# Designing a minibinder for a bacterial cupin domain-containing protein

Target sequence: MGATADWTVSFELSGEARRAALERADAVLRSWGLVMPPGEPLVLHFGLGEFERIGEIEYWIVNDTDNRYCGKFLFLFDGQRCPSHCHGAKDETFFIVRGNVAMTVDGEERLLRPGDVLKMPPGRVHTFAAVGGPALVLEVSLPSVQGDNFFDDRRIGAEGVI

Starting binder, 84 residues: MAKKVKEAMEEEIERRDAHFSDRLKAQLYALLDLLEDAGDDEGDKELVREVADRIEELMRKRSPSFKFEYDEDGEIVKFNFFVF

Predicted structure:
């Protein structure tokens, strides 16, 4: 029996639930006339097991640690939330491609609409949710690196760190 | 027969292509070739372990939790991989 990839700590939806979630997202993306990058999407519930409420789908363009740049799309179903967190090193900028996003930064909420840009330097605590329908966010940033994601909810990852 | 370690790792690296530079891929594929050769030729378990350890070192720069799991005969049976 050969070795296979195995996620011993489950941050991702799997099996039929994963397939169904991706199919639902694809239908929305097609209705917007959009095509996502071809790689394997990351379908996250952050280990909390409540994907529909706390979760997101990430479509990766590039995460190049050698040349120090990263780009990915974040898809959120209506009402779905990316949980509160910050980064130690990653400097990122969000661009709203479709839908509306309620973005909370350091406890202050603002509504972001398609075309809006928001810079998010390291250390800035943020959480966001799609409101009034699904949303698509483009994230451009420094590389995404394991150990640089600090979540307020300590159940996520290793005492809040992924 | 189930997939071999080399094939399984190569498949996963390609599935996660956005996370692997060309340089890192070249390093990993070369080590995976060596891992296969060491496992096929005479069953050199010491070399297999040394090469696997090197692969783990490279993978851990991207995924600190990466590790191979071994059965009681010293054969690799699993690996974990996660990028976020």
């Amino acid at each position: 029996m050969g070795a296979t990839a195995d996620w011993t700590v489950s941050f991702e939806l799997s099996g039929e639930a994963r397939r169904a979630a991706l199919e639902r997202a694809d239908a929305v993306l097609r209705s917007w006339g959009l095509v996502m990058p071809p790689g394997e999407p990351l379908v996250l519930h952050f280990g909390l097991g409540e994907f529909e409420r706390i979760g997101e789908i990430e479509y990766w363009i590039v995460n190049d640690t050698d040349n120090r740049y990263c780009g990915k799309f974040l898809f959120l179903f209506d009402g779905q939330r990316c949980p509160s967190h910050c980064h130690g090193a990653k400097d990122e900028t969000f661009f709203i491609v479709r839908g509306n996003v309620a973005m909370t930064v350091d406890g202050e909420e603002r509504l972001l609409r398609p075309g809006d840009v928001l810079k998010m330097p390291p250390g800035r605590v943020h959480t966001f949710a799609a409101v009034g329908g699904p949303a698509l966010v483009l994230e451009v940033s420094l590389p995404s690196v394991q150990g640089d994601n600090f979540f307020d909810d300590r159940r996520i990852g290793a005492e809040g760190v992924i | 027969m189930a997939k071999k370690v080399k094939e399984a790792m190569e498949e996963e690296i390609e599935r996660r292509d956005a996370h692997f530079s060309d340089r890192l891929k070249a390093q990993l594929y070369a080590l995976l070739d060596l891992l296969e050769d060491a496992g096929d030729d005479e069953g050199d378990k010491e070399l297999v372990r040394e090469v696997a350890d090197r692969i783990e070192e490279l993978m851990r720069k991207r995924s600190p939790s990466f590790k191979f799991e071994y059965d009681e005969d010293g054969e690799i049976v699993k690996f974990n991989f996660f990028v976020f």

The starting binder's R15 and A18 form backbone hydrogen bonds with target E40 and N63. Its C-terminal F84 lies among hydrophobic target residues, including L44, F46 and F151, while its S63 loop meets target Q146.

Every structure here, and every gain, loss or tie, is computed rather than measured. Each variant changes the current lead, initially the starting binder, and is compared with it.

## The A18 loop and its neighbours

Is R16L/A18G/K78E expected to bind less well than the current lead?

Result: Yes, weaker binding is predicted, and no reliable pose emerges. R16L removes a salt bridge to target E12, A18G removes the methyl group against target W60 and V62, and K78E puts an acid beside target D6. Any could contribute.

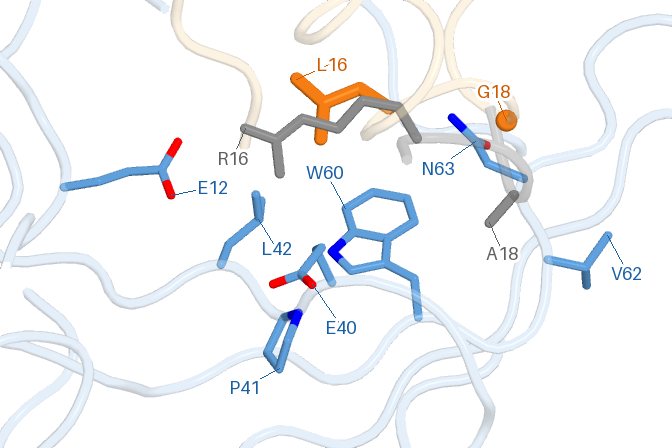
A18G and R16L near target E12, W60 and V62, with old side chains gray, new ones orange and target residues blue. Here and below, any dashes link polar atoms that lie close in one sampled model; only those that persist from model to model count as bonds in the text.

Is V5I/A18R/F84I predicted to bind more tightly?

Result: No, less tightly, again without a dependable pose. V5I enlarges a residue touching target A3, A18R puts a long, charged chain against target W60 and V62, and F84I removes a well-packed ring. Their effects cannot be separated.

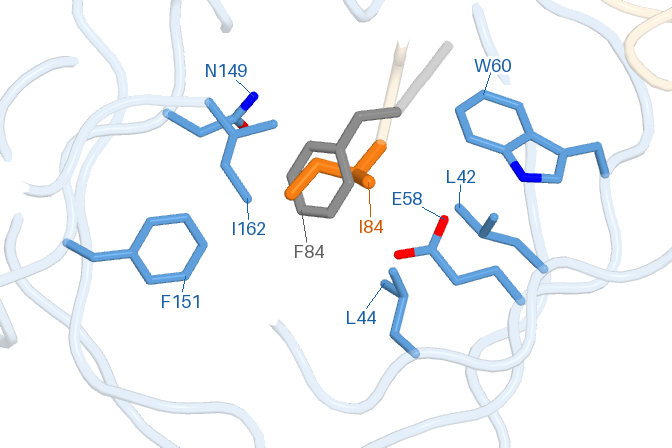
F84I near target L44, F151 and I162.

Will the target be bound less tightly in the model after A18V/H19F?

Result: Yes, less tightly, and the binder's placement is uncertain. Valine may crowd the space beside target W60 and V62, while phenylalanine cannot make H19's side-chain hydrogen bond to target N63.

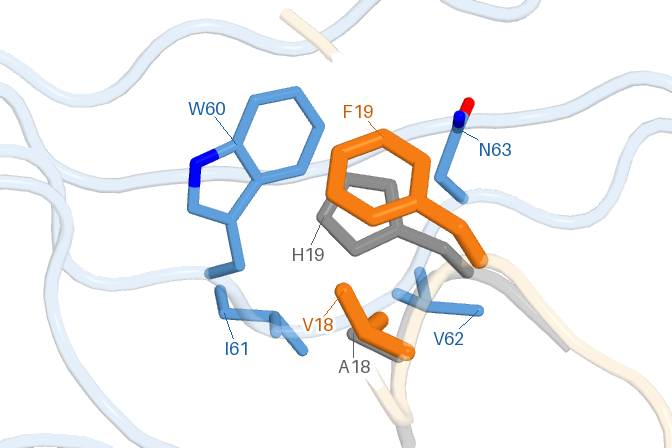
A18V and H19F near target W60, V62 and N63.

## The rim of the interface

Is E56M a predicted upgrade for binding?

Result: Yes, it's an upgrade and becomes the current lead. Neither residue at this helix 3 position steadily touches the target. Elsewhere, binder R23 gains packing on target D66 and binder S65 hydrogen-bonds to target Q146, suggesting an indirect effect.

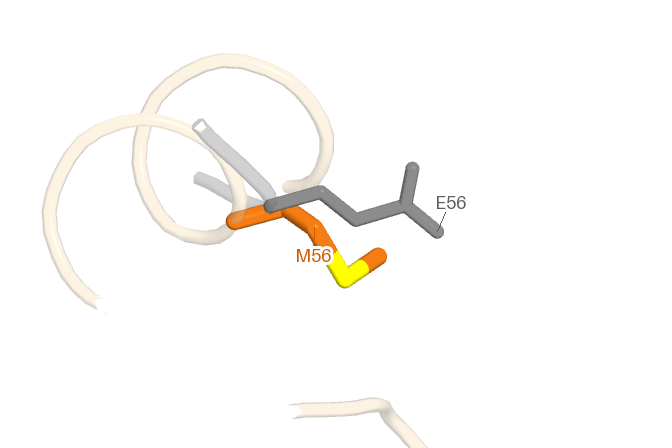
E56M, with no target residue close enough to draw.

Is D17P/D53E expected to bind less well?

Result: No, better binding is predicted, and both changes carry forward. D17 had no steady contact, whereas P17 packs on target G39 and may stiffen the loop leading into A18. Position 53, in helix 3, stays out of contact. Neither change earns the credit alone.

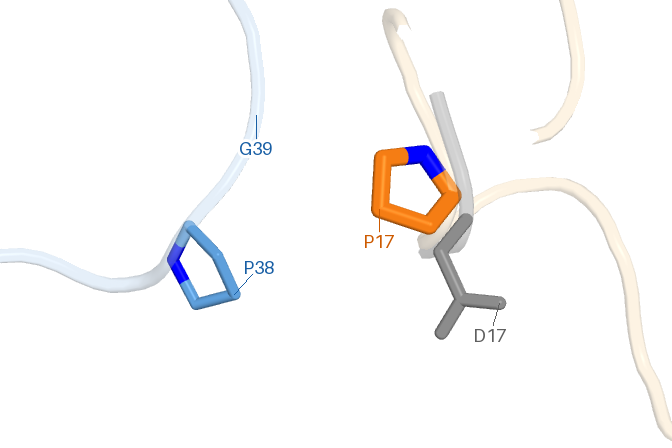
D17P beside target P38 and G39.

Is K3Q/F68Y predicted to bind more tightly?

Result: Yes, more tightly, so both are kept. Neither position, in helix 1 and strand 1 respectively, holds a steady contact before or after. Binder F82 gains packing on target L44, and binder R16 leaves both target E12 and the like-charged target R18. The cause remains unclear.

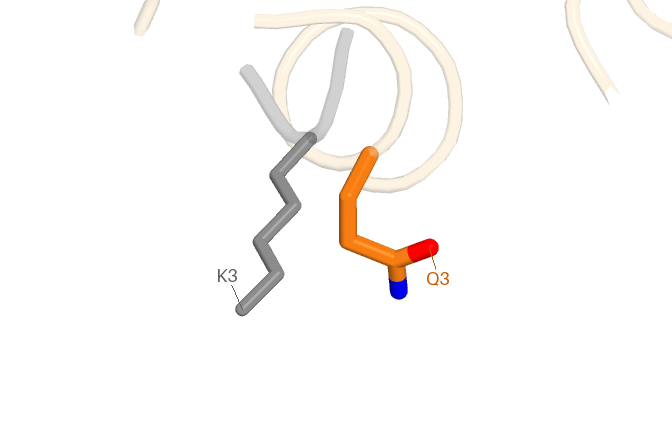
K3Q, with no target residue close enough to draw.

## The S63 loop, strand 1 and the tail

Will the target be bound less tightly in the model after S63N/K67V?

Result: Yes, far less tightly. Binder S63 hydrogen-bonded to target Q146; the longer asparagine bonds to target T65 instead. Binder P64 and S65 also lose contacts with that glutamine. Position 67 merely trades a glancing touch on target D6 for one on Q146.

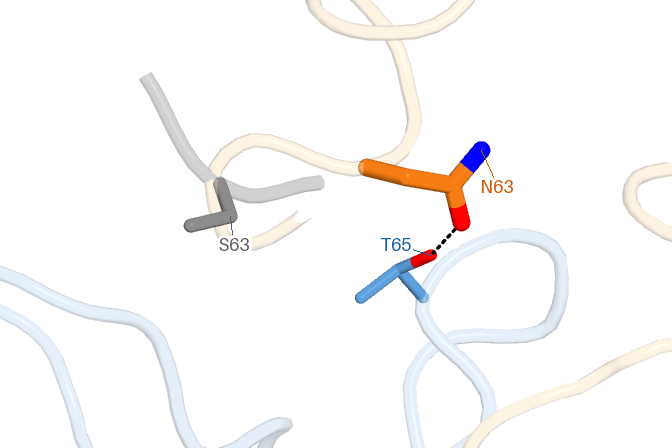
S63N near target T65, with the old binder laid onto the new pose.

Is F84M a predicted upgrade?

Result: No, it's a sideways move, and F84 stays. Methionine keeps the packing on target L44, F46 and F151, exchanging E58 and N149 for I162. A flexible hydrophobic chain can apparently stand in for the ring.

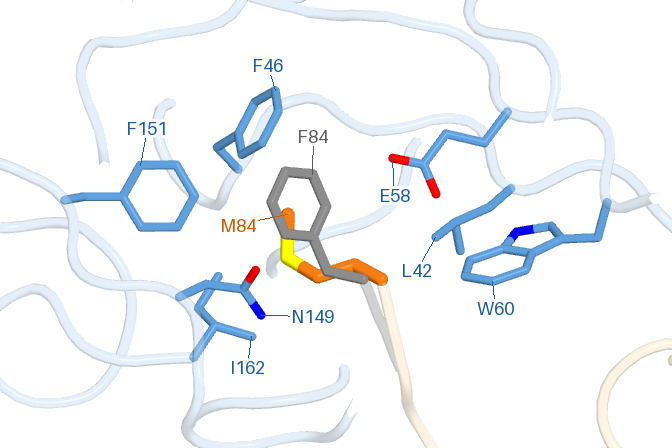
F84M among target F46, F151 and I162.

Is R49N/K67V/Y70L expected to bind less well?

Result: Yes, weaker binding is predicted. N49 in helix 3 now touches target M1, V67 packs on target A5, and position 70 stays out of contact. However, binder F82 loses target L44 and I162, which may outweigh those gains.

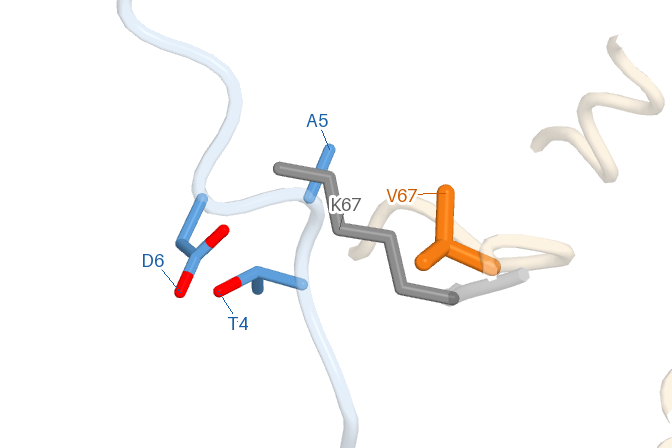
K67V near target T4, A5 and D6.

Is S63D/F82Y predicted to bind more tightly?

Result: No, less tightly. Binder D63 only grazes target Q146, losing serine's hydrogen bond. Y82 hydrogen-bonds to target E12 but leaves target L42, L44 and I162, perhaps because its hydroxyl suits that oily patch poorly. Either change could be responsible.

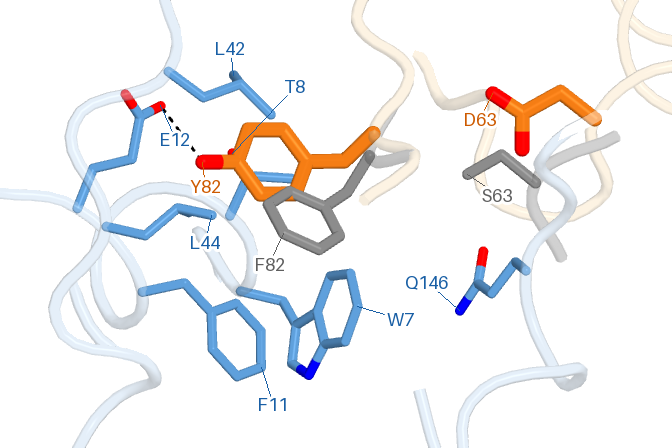
F82Y and S63D near target F11, E12, L44 and Q146.

Will the target be bound less tightly in the model after K67V alone?

Result: Yes, far less tightly. Lysine only brushed target D6, and valine makes no steady contact. Yet the pose shifts and binder S63 loses its hydrogen bond to target Q146, so position 67 may influence how the neighbouring loop sits.

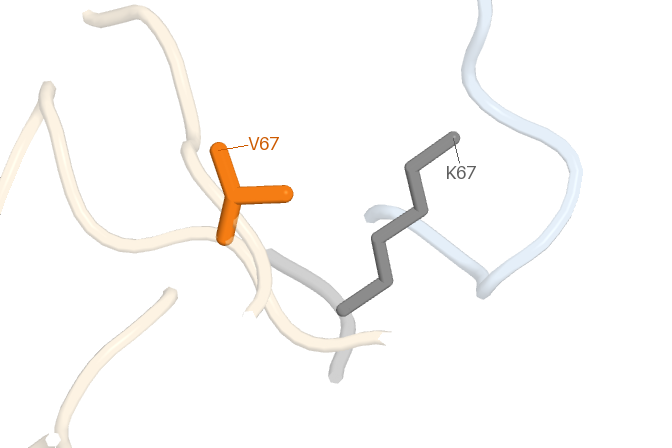
K67V, with the old binder laid onto the new pose and no target residue close enough to draw.

Is R49N/Y70L a predicted upgrade?

Result: No, it's a sideways move and is not kept. Neither position steadily touches the target before or after. This points to K67V, in that company, as the source of the loss with R49N/K67V/Y70L.

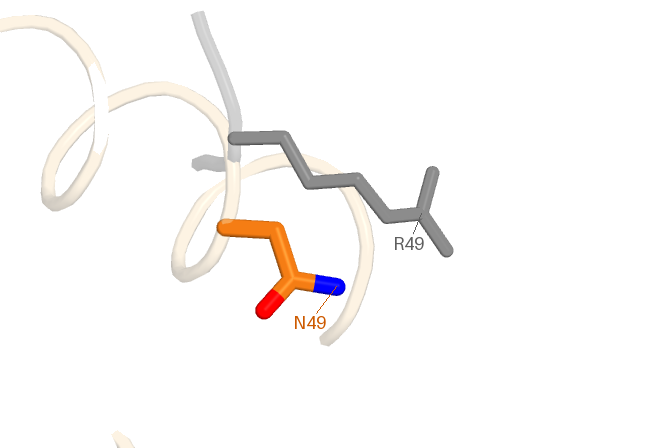
R49N, with no target residue close enough to draw.

## Around the backbone hydrogen bonds

Is A18V/N80D expected to bind less well?

Result: Yes, weaker binding is predicted. V18 still packs on target W60 and V62, but the backbone hydrogen bonds to target N63 and, from binder R15, to target E40 disappear. The branched side chain may hold the chains apart. N80D, in strand 2, adds faint contact with target W7 and T8 and may share the blame.

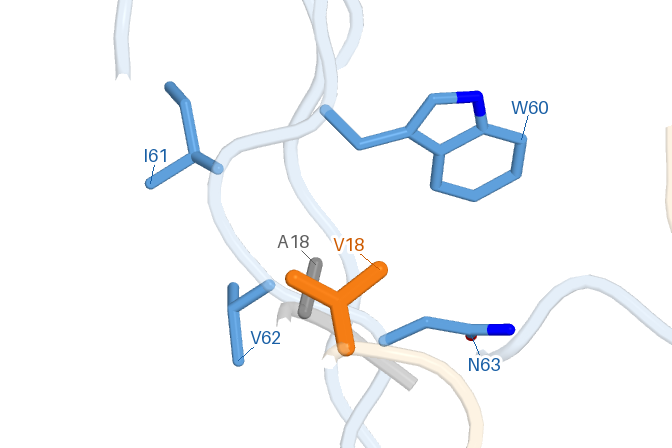
A18V near target W60, V62 and N63.

Is R15W/A18V predicted to bind more tightly?

Result: No, far less tightly, with no trustworthy pose. Tryptophan cannot reproduce binder R15's salt bridge to target E40, and valine again adds bulk beside target W60 and V62.

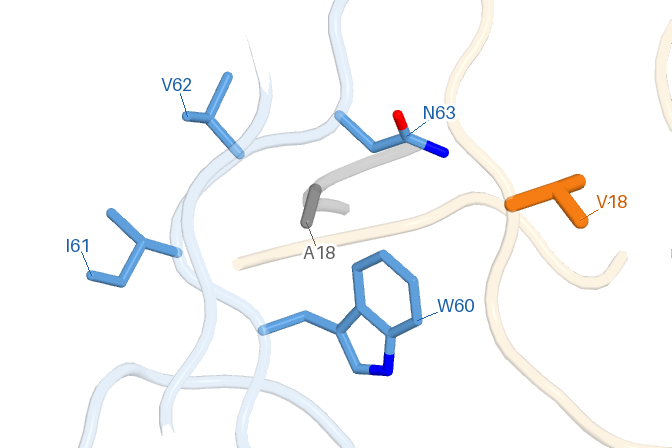
A18V near target W60, V62 and N63, with the variant laid onto the earlier pose.

## The loops and strand 1

Will the target be bound less tightly in the model after P17I/L24I/F82L?

Result: Yes, far less tightly, and no convincing pose forms. Binder P17 lightly touched target P38 and G39, and binder L24 grazed target D66. F82 packed on target F11, L42, L44 and I162, so shrinking it is a plausible, though unproven, cause.

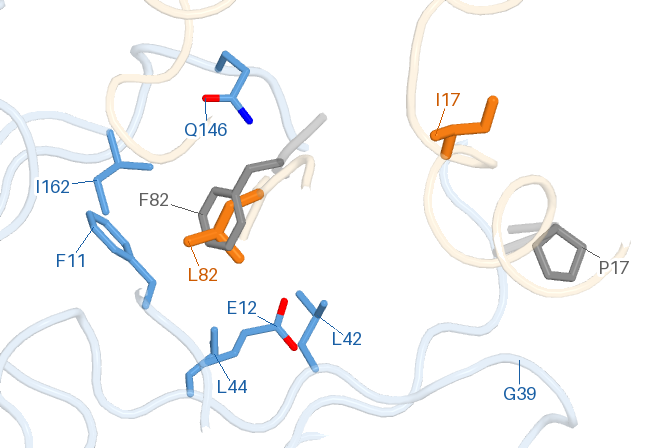
F82L and P17I near target F11, G39, L44 and I162.

Is S63N/K67V/Y70L a predicted upgrade?

Result: Yes, it's an upgrade and becomes the current lead. Binder N63 only skims target Q146, and L70 has no steady contact. V67 packs on target A5, while binder V83 gains target W60 and V145 and binder S21 gains target D66. Adding Y70L thus reverses the large loss seen with S63N/K67V, perhaps by reseating strand 1, though the contacts do not show how.

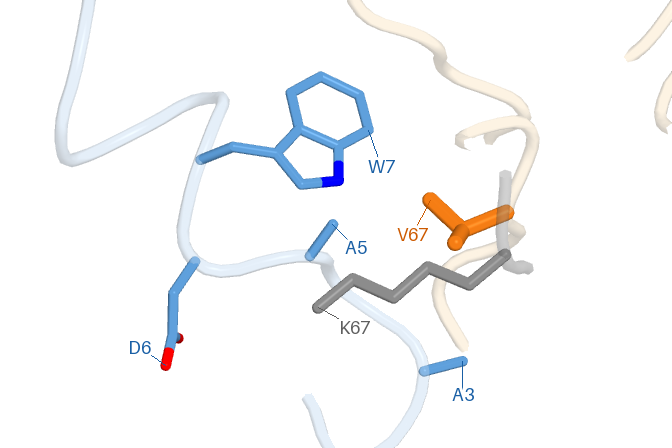
K67V near target A3, A5, D6 and W7.

## What this target wants

The best design overall carries K3Q/D17P/D53E/E56M/S63N/K67V/F68Y/Y70L. It is predicted to bind far better than the start, with a confidently modelled interface.

Final binder: MAQKVKEAMEEEIERRPAHFSDRLKAQLYALLDLLEDAGDDEGDKELVREVAERIMELMRKRNPSFVYELDEDGEIVKFNFFVF

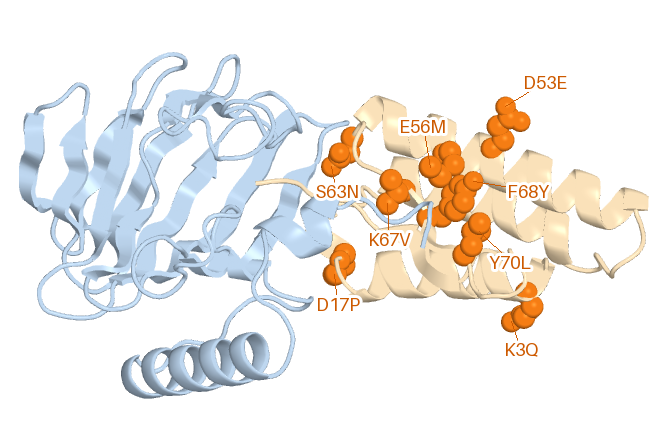
The final complex, with the target pale blue, the binder pale orange and changed side chains as orange spheres.

The predictions favor a hydrophobic binder tail: phenylalanine at 82 against target F11, L42, L44 and I162, valine at 83 against target W60 and V145, and phenylalanine or methionine at 84 against target L44, F46 and F151.

They also favor close backbone pairing with target E40 and N63, supported by binder arginine at 15, proline at 17, a small alanine at 18 and a hydrogen-bonding histidine at 19. In the final model, binder S21, R23 and R62 gather around target D66, while binder P64 and S65 pack on target Q146.

The predictions disfavor variants that replace A18 or F82, although those changes always come bundled with others. They also caution against making K67V on its own: it appears in an improved design only alongside both S63N and Y70L.